# Charge and shape at the surface of Killer suppression protein

Charged side chains are costly to take out of water, while nonpolar ones are costly to leave in it. One site on the bacterial Killer suppression protein sets both kinds side by side, across helices and loops, so a binder has to accommodate them together. The designs compared here are variants of a 73-residue minibinder facing that problem.

Target sequence: MDIIFKRKKDRDLVNNDSKLKQKYKGNQRRHKLIRARLDELADAENLMTLRYLPQSNCHELKGNRKGQLAVNLDKGFRIIFEPANIPIPEKKDGGLDWEGVTVVRILDLSEDYHE

Starting binder sequence: SETRAERIARKRGFALQAISSYEQGNLPEPTPELLEAGERLLELMGPHMTGEERARALAVLADSRAKLEAMRQ

Here is the predicted structure of the unmutated complex.
């Protein structure tokens, strides 16, 4: 899938592996997982393909974050993203059409999410 | 900076990991949408797989298809 970033600093961070490692130097697992999840997102043809990788635990968020999705990092941290296709693909019943999602926007590279 | 060959190898690795996850029983119950995604993954990566790897992928898809059919009956 195509990956775009809400924040330019996040795009610059992930495009510079040295900066990514430095940001998480106290947790080397975190930066490796951030890279792995972004590579998985990039390699998947669409969002449905990610369901074949259960370690990512890709899922839709609820409540105040409805319309956003998460994939798992370590220690309950997540990458938060949203579909960025125009228009956003919807099923006939109004739910997100995962097969139609081919562009995602990264909102947060490492968030502690409790839901 | 990543070569075409390196990109193909990484995407093939994605497909092989998906096959292994299914064989280990680590995937959700099949749906028509999940099966279609698996079929497309094999279509894209099949040319870069060995005969044995393709046979494993086909067996995964056949098993998934059979489970989906049984759920509808």
């Amino acid at each position: 899938m195509d990956i775009i970033f809400k924040r330019k600093k996040d795009r610059d961070l992930v495009n510079n592996d040295s900066k990514l490692k430095q940001k998480y130097k106290g947790n080397q697992r975190r930066h490796k997982l951030i890279r792995a999840r972004l590579d998985e997102l990039a390699d998947a043809e669409n969002l449905m393909t990610l369901r074949y990788l259960p370690q990512s635990n890709c899922h839709e968020l609820k409540g105040n974050r409805k319309g956003q999705l998460a994939v798992n990092l370590d220690k309950g941290f997540r990458i938060i993203f949203e579909p960025a296709n125009i228009p956003i693909p919807e099923k006939k019943d109004g739910g997100l059409d995962w097969e139609g999602v081919t562009v995602v926007r990264i909102l947060d590279l490492s968030e502690d999410y409790h839901e | 900076s990543e070569t075409r060959a390196e990109r193909i190898a990484r995407k093939r690795g994605f497909a092989l990991q998906a096959i292994s996850s299914y064989e280990q029983g680590n995937l959700p119950e099949p749906t028509p949408e999940l099966l279609e995604a698996g079929e497309r993954l094999l279509e894209l990566m099949g040319p870069h797989m060995t005969g044995e790897e393709r046979a494993r992928a086909l067996a995964v898809l056949a098993d998934s298809r059979a489970k989906l059919e049984a759920m509808r009956q």

All structures, and all verdicts on whether binding rises, falls or holds, are computed rather than measured. Each design makes one replacement in the current lead, the best binder up to that point, and is compared with it.

## The binder's helices and connecting loop

Can R10K, in the binder's first helix, be regarded as beneficial for engaging the target?

Prediction: No, it is detrimental, and the starting design remains the current lead. Neither binder can be placed reliably on the target, so contacts cannot explain the difference. Lysine keeps the positive charge but lacks arginine's broad guanidinium group, which suggests that charge alone is not enough here.

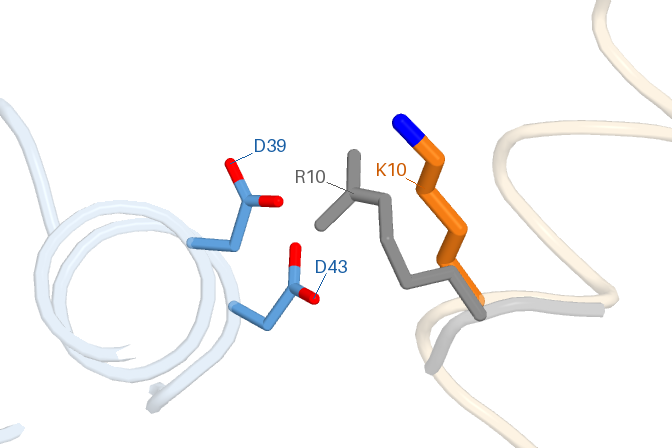
R10K beside target D39 and D43, with the old side chain in gray, the new one in orange and target residues in blue. The close-ups each come from a single predicted structure, whose polar contacts are dashed; a bond that most other predictions lack is treated as absent in the text.

Does L35P, in the second helix, improve the binder's affinity?

Prediction: No, computed affinity drops, and L35 stays. The binding arrangement is uncertain both before and after. Proline lacks the backbone NH that a helix uses for hydrogen bonding, so the cost may lie in the binder's own fold.

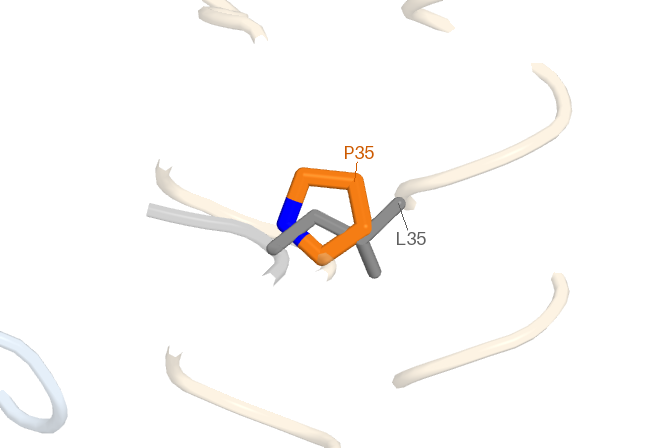
L35P, with the old binder laid onto the new pose and no target residue near enough to draw.

Is N26L, in the loop between the helices, worth making?

Prediction: Probably, yes. A gain in binding is predicted, and this design becomes the current lead. Unlike its parent, it takes up a well-defined position, with binder L26 just grazing target P54. A nonpolar leucine plausibly suits the proline ring better than a polar amide does, although so light a contact may not account for the whole gain.

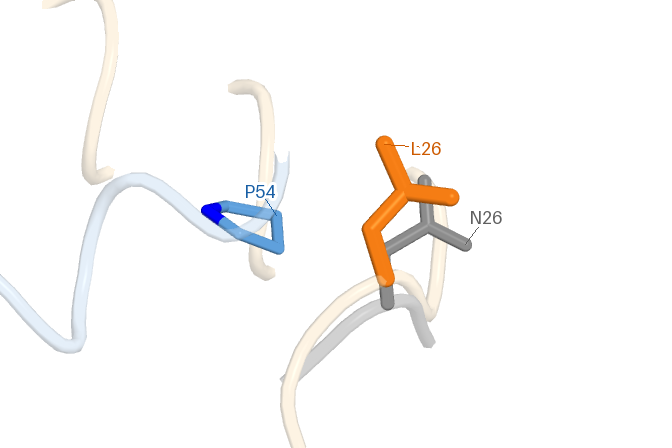
N26L shown with target P54.

Should F14Y, in the first helix, raise any concern about binding?

Prediction: Yes, binding is predicted to worsen greatly, so F14 stays. In the current lead, its ring nestles among target E40, D43, A44, T49, L50 and L53. With tyrosine, no dependable complex emerges. The added hydroxyl may be hard to fit into this pocket, or costly to strip of water.

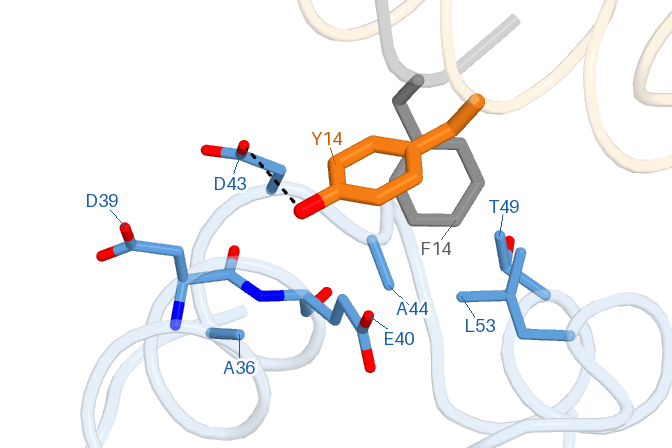
F14Y among target residues including E40, D43, A44, T49 and L53.

Were the binder to carry E33Y in its second helix, how would it fare against the current lead?

Prediction: Likely far worse, and E33 is retained. The glutamate rests against target M48, whereas the tyrosine design has no clear placement. An aromatic ring might seem a natural partner for methionine, so this contact does not explain the loss.

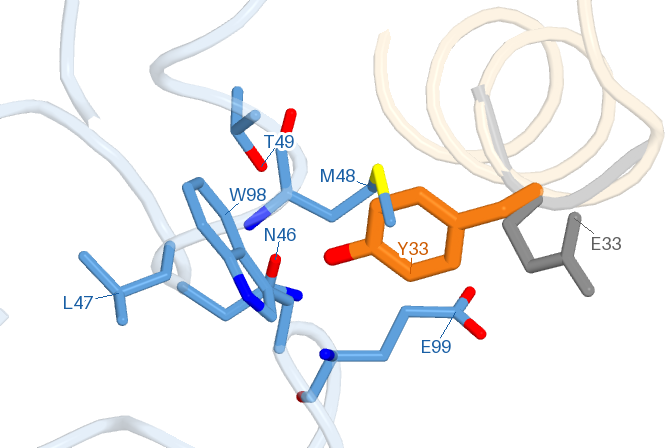
E33Y laid onto the earlier design's pose, near target residues including M48, W98 and E99.

Can the loop replacement P28A be considered helpful for engaging the target?

Prediction: No, it is expected to be detrimental, and it is set aside. Binder P28 only brushes target R51, yet with alanine the complex becomes uncertain. Proline restricts the backbone, so its value may lie in shaping the loop more than in touching the target.

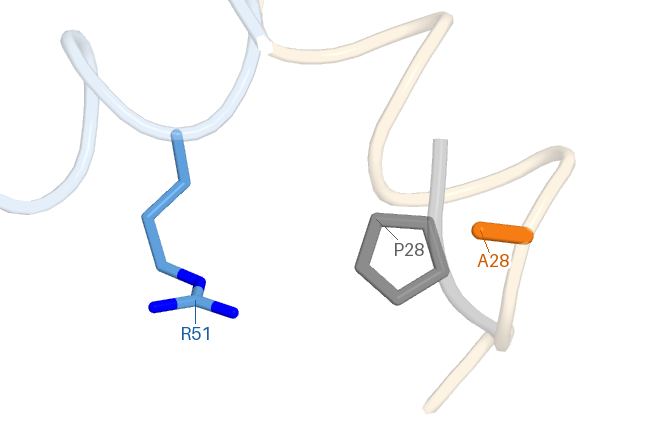
P28A laid onto the earlier design's pose, beside target R51.

Does E33L, in the second helix, improve affinity for the target?

Prediction: No, modelled affinity drops sharply, and the current lead stands. Where glutamate lies against target M48, leucine leaves the binder without a trustworthy position. Both an aromatic and an aliphatic replacement therefore fare badly. Perhaps glutamate helps the binder itself, since acidic residues often stabilize the beginning of a helix.

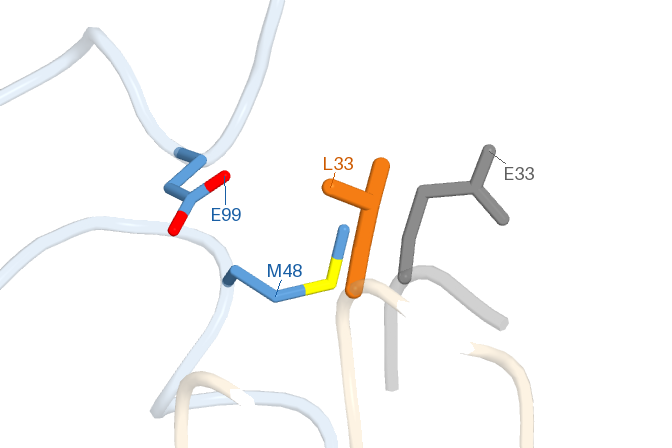
E33L shown with target M48 and E99.

Is R10E, in the first helix, worth adopting?

Prediction: Probably not. Binding is predicted to fall steeply, and R10 stays. In the current lead, this arginine lies against target D43 and forms a salt bridge with it. The glutamate design cannot be placed with confidence, most likely because reversing the charge turns that attraction into repulsion.

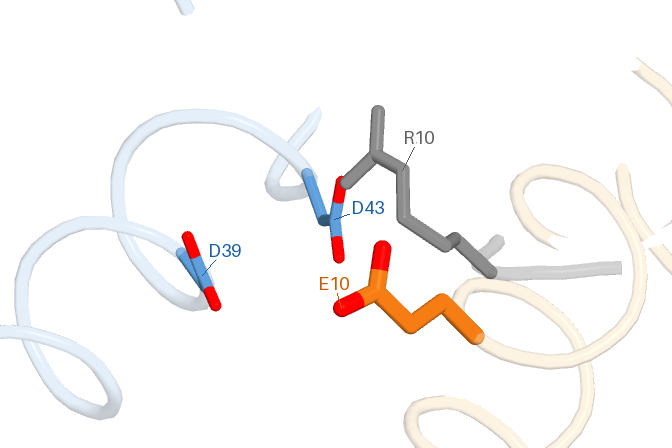
R10E beside target D39 and D43.

Is there reason to worry about binding with L35V in the second helix?

Prediction: No, it seems to leave computed binding alone, and the current lead keeps L35. Leucine and valine each make only glancing contact with target Y52. Together with L35P, this suggests a peripheral position where side-chain size matters less than an intact helical backbone.

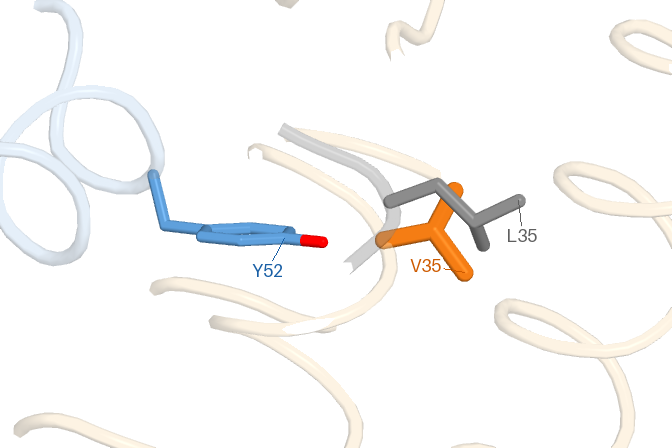
L35V shown with target Y52.

## Around the target's helices

Were the binder to carry F14I in its first helix, how would it compare with the current lead?

Prediction: Likely far worse, so the replacement is dropped. Binder F14 spans the pocket from target E40 and D43 to L50 and L53, while the isoleucine design finds no convincing fit. Isoleucine is nonpolar too, but shorter and branched near the backbone. The pocket appears to select for shape as well as greasiness.

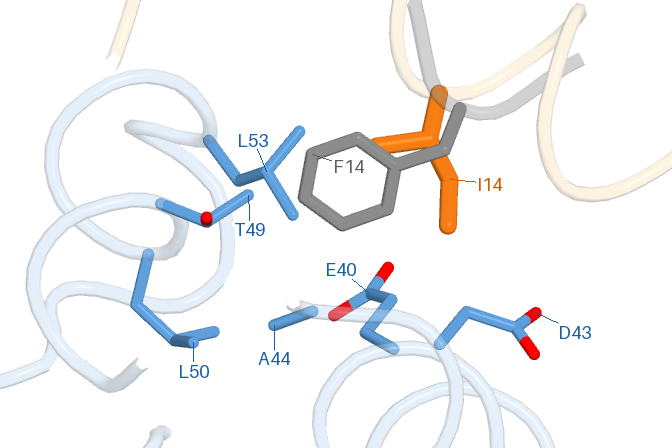
F14I among target E40, D43, A44, T49, L50 and L53.

Can E36R, in the second helix, be regarded as beneficial for engaging the target?

Prediction: Yes, a large benefit is expected, and N26L/E36R becomes the current lead. Binder E36 holds a negative charge close to target E99, whereas R36 forms a salt bridge with that same residue. Removing a repulsion and adding an attraction in one step probably explains the size of the gain.

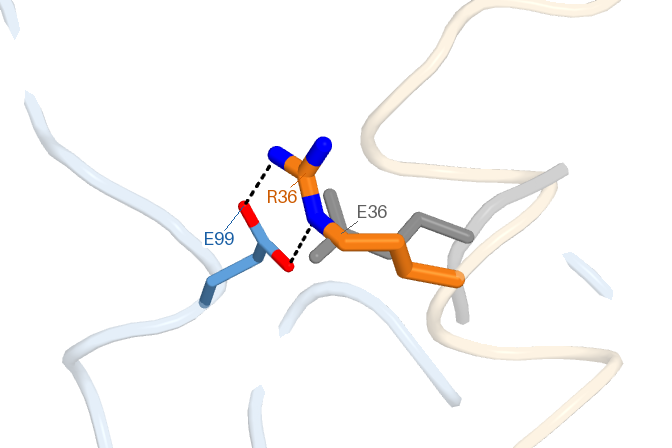
E36R shown with target E99.

Does Q17R, in the first helix, improve the binder's affinity?

Prediction: Yes, predicted affinity improves, and the replacement joins the current lead. Binder Q17 leans on target L53 and hydrogen-bonds to target Q55. Arginine gives up that hydrogen bond, keeps the L53 contact and forms a salt bridge with target E40. Its hydrocarbon stem and charged tip seem well matched to a spot where nonpolar and acidic surfaces meet.

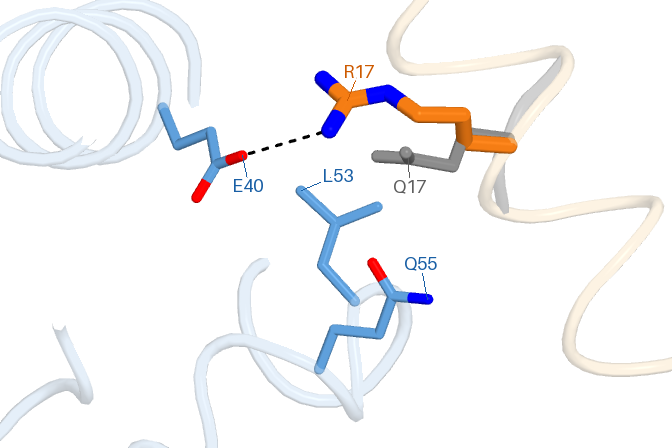
Q17R shown with target E40, L53 and Q55.

With R17 and R36 now in the binder, is F14Y worth making?

Prediction: Probably not. Binding is predicted to fall, and F14 stays. This time the tyrosine can be located in the pocket, where it keeps contact with target E40, D43, T49 and L53 and hydrogen-bonds to the T49 backbone. However, it loses phenylalanine's contacts with target A44 and L50, and binder R17 now lies near the like charge of target R37. The new hydrogen bond apparently does not repay those costs.

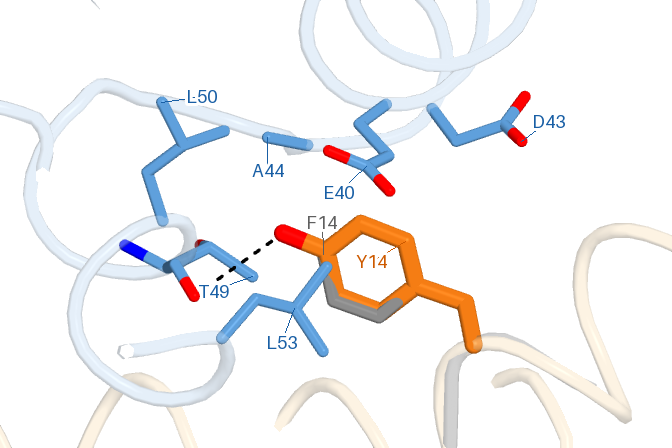
F14Y surrounded by target E40, D43, A44, T49, L50 and L53.

## The binder's loop and target Y52 and P54

Should L27V, in the loop, raise any concern about binding?

Prediction: No, modelled binding is about the same, and the current lead keeps L27. Leucine lies across target Y52 and P54, while the shorter valine reaches only Y52. The P54 contact from this position seems dispensable as long as the one with Y52 survives.

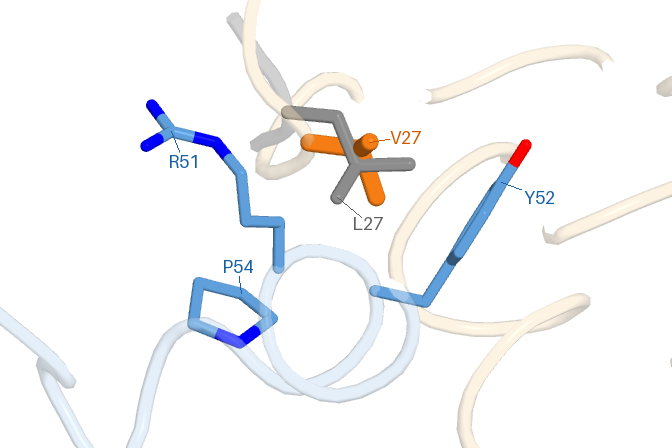
L27V beside target R51, Y52 and P54.

Were the binder to carry L27Y instead, how would it fare relative to the current lead?

Prediction: Likely far worse, and L27 again stays. Tyrosine loses leucine's hold on target Y52 and P54 and makes no consistent contact in exchange. Since valine is tolerated, the position seems to suit a compact aliphatic group better than a long, rigid ring with a polar tip.

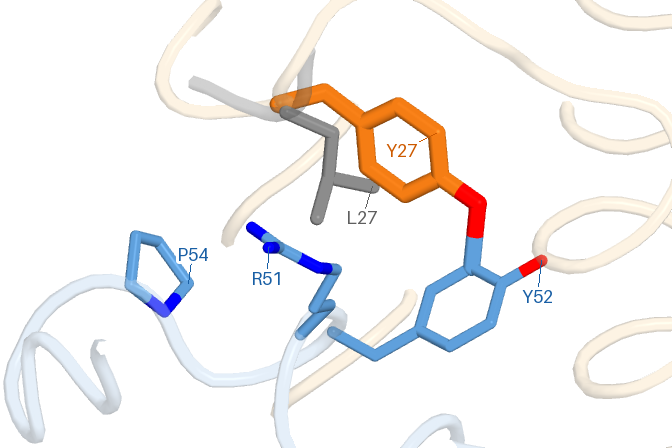
L27Y beside target R51, Y52 and P54.

## The pocket between target E40 and L53

Can F14Q, in the first helix, be considered beneficial for engaging the target?

Prediction: No, it is expected to be detrimental, and F14 is kept. Glutamine stays against target E40 and D43 and hydrogen-bonds to D43, but gives up target A44, T49, L50 and L53. Elsewhere, binder R10 gains a salt bridge with target D39, and binder A37 and L41 meet target Y52. Meanwhile, binder R17 leaves target L53, and binder L26 leaves target P54. As with tyrosine, new contacts seem unable to make up for a less complete fit in the pocket.

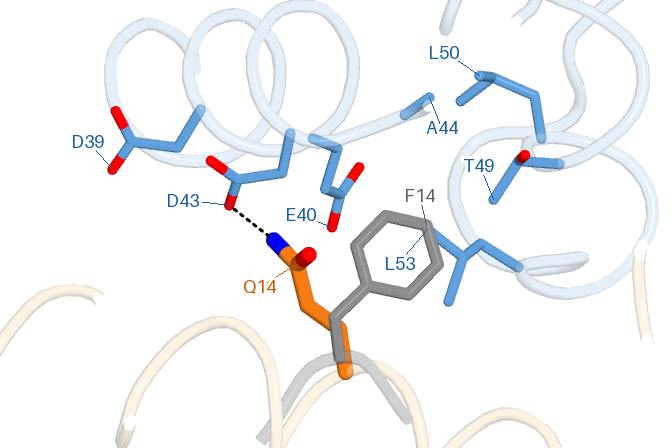
F14Q among target residues including D39, E40, D43, T49 and L53.

## The whole interface

The best design overall carries Q17R/N26L/E36R. It is predicted to bind far better than the starting design, and its interface is modelled with confidence.

Final binder sequence: SETRAERIARKRGFALRAISSYEQGLLPEPTPELLRAGERLLELMGPHMTGEERARALAVLADSRAKLEAMRQ

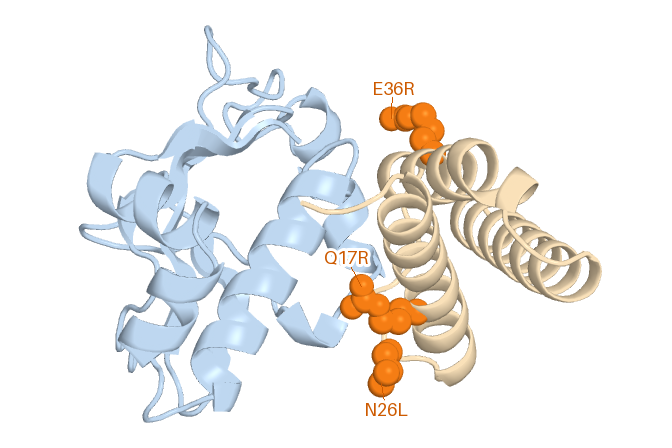
The final complex, with the target in pale blue, the binder in pale orange and the Q17R/N26L/E36R side chains as orange spheres.

## What this target wants from a binder

The predictions favor a nonpolar center bordered by positive charge. Binder F14 anchors the center, in the pocket that includes target A44, L50 and L53. Binder L26 and L27 cover the neighboring patch at target Y52 and P54, with valine an acceptable alternative at position 27. Binder A18, S21, L34 and A37 extend the contact over target M48, Y52 and P54, although no design tests them.

Around that center, the predictions favor arginine facing the target's acids: binder R10 with target D43, binder R17 with target E40, and binder R36 with target E99. Binder R40 makes a similar, untested pairing with target E45. Binder E33 is a caution against reasoning from charge alone, since it sits near target E99 in the final complex, yet outperforms tyrosine and leucine in an earlier lead.

The predictions argue against tyrosine, isoleucine or glutamine at binder position 14, tyrosine at 27, glutamate at 10 or 36, and even lysine at 10. They also favor keeping proline at loop position 28 and keeping it out of helical position 35, probably to preserve the backbone that presents these side chains to the target.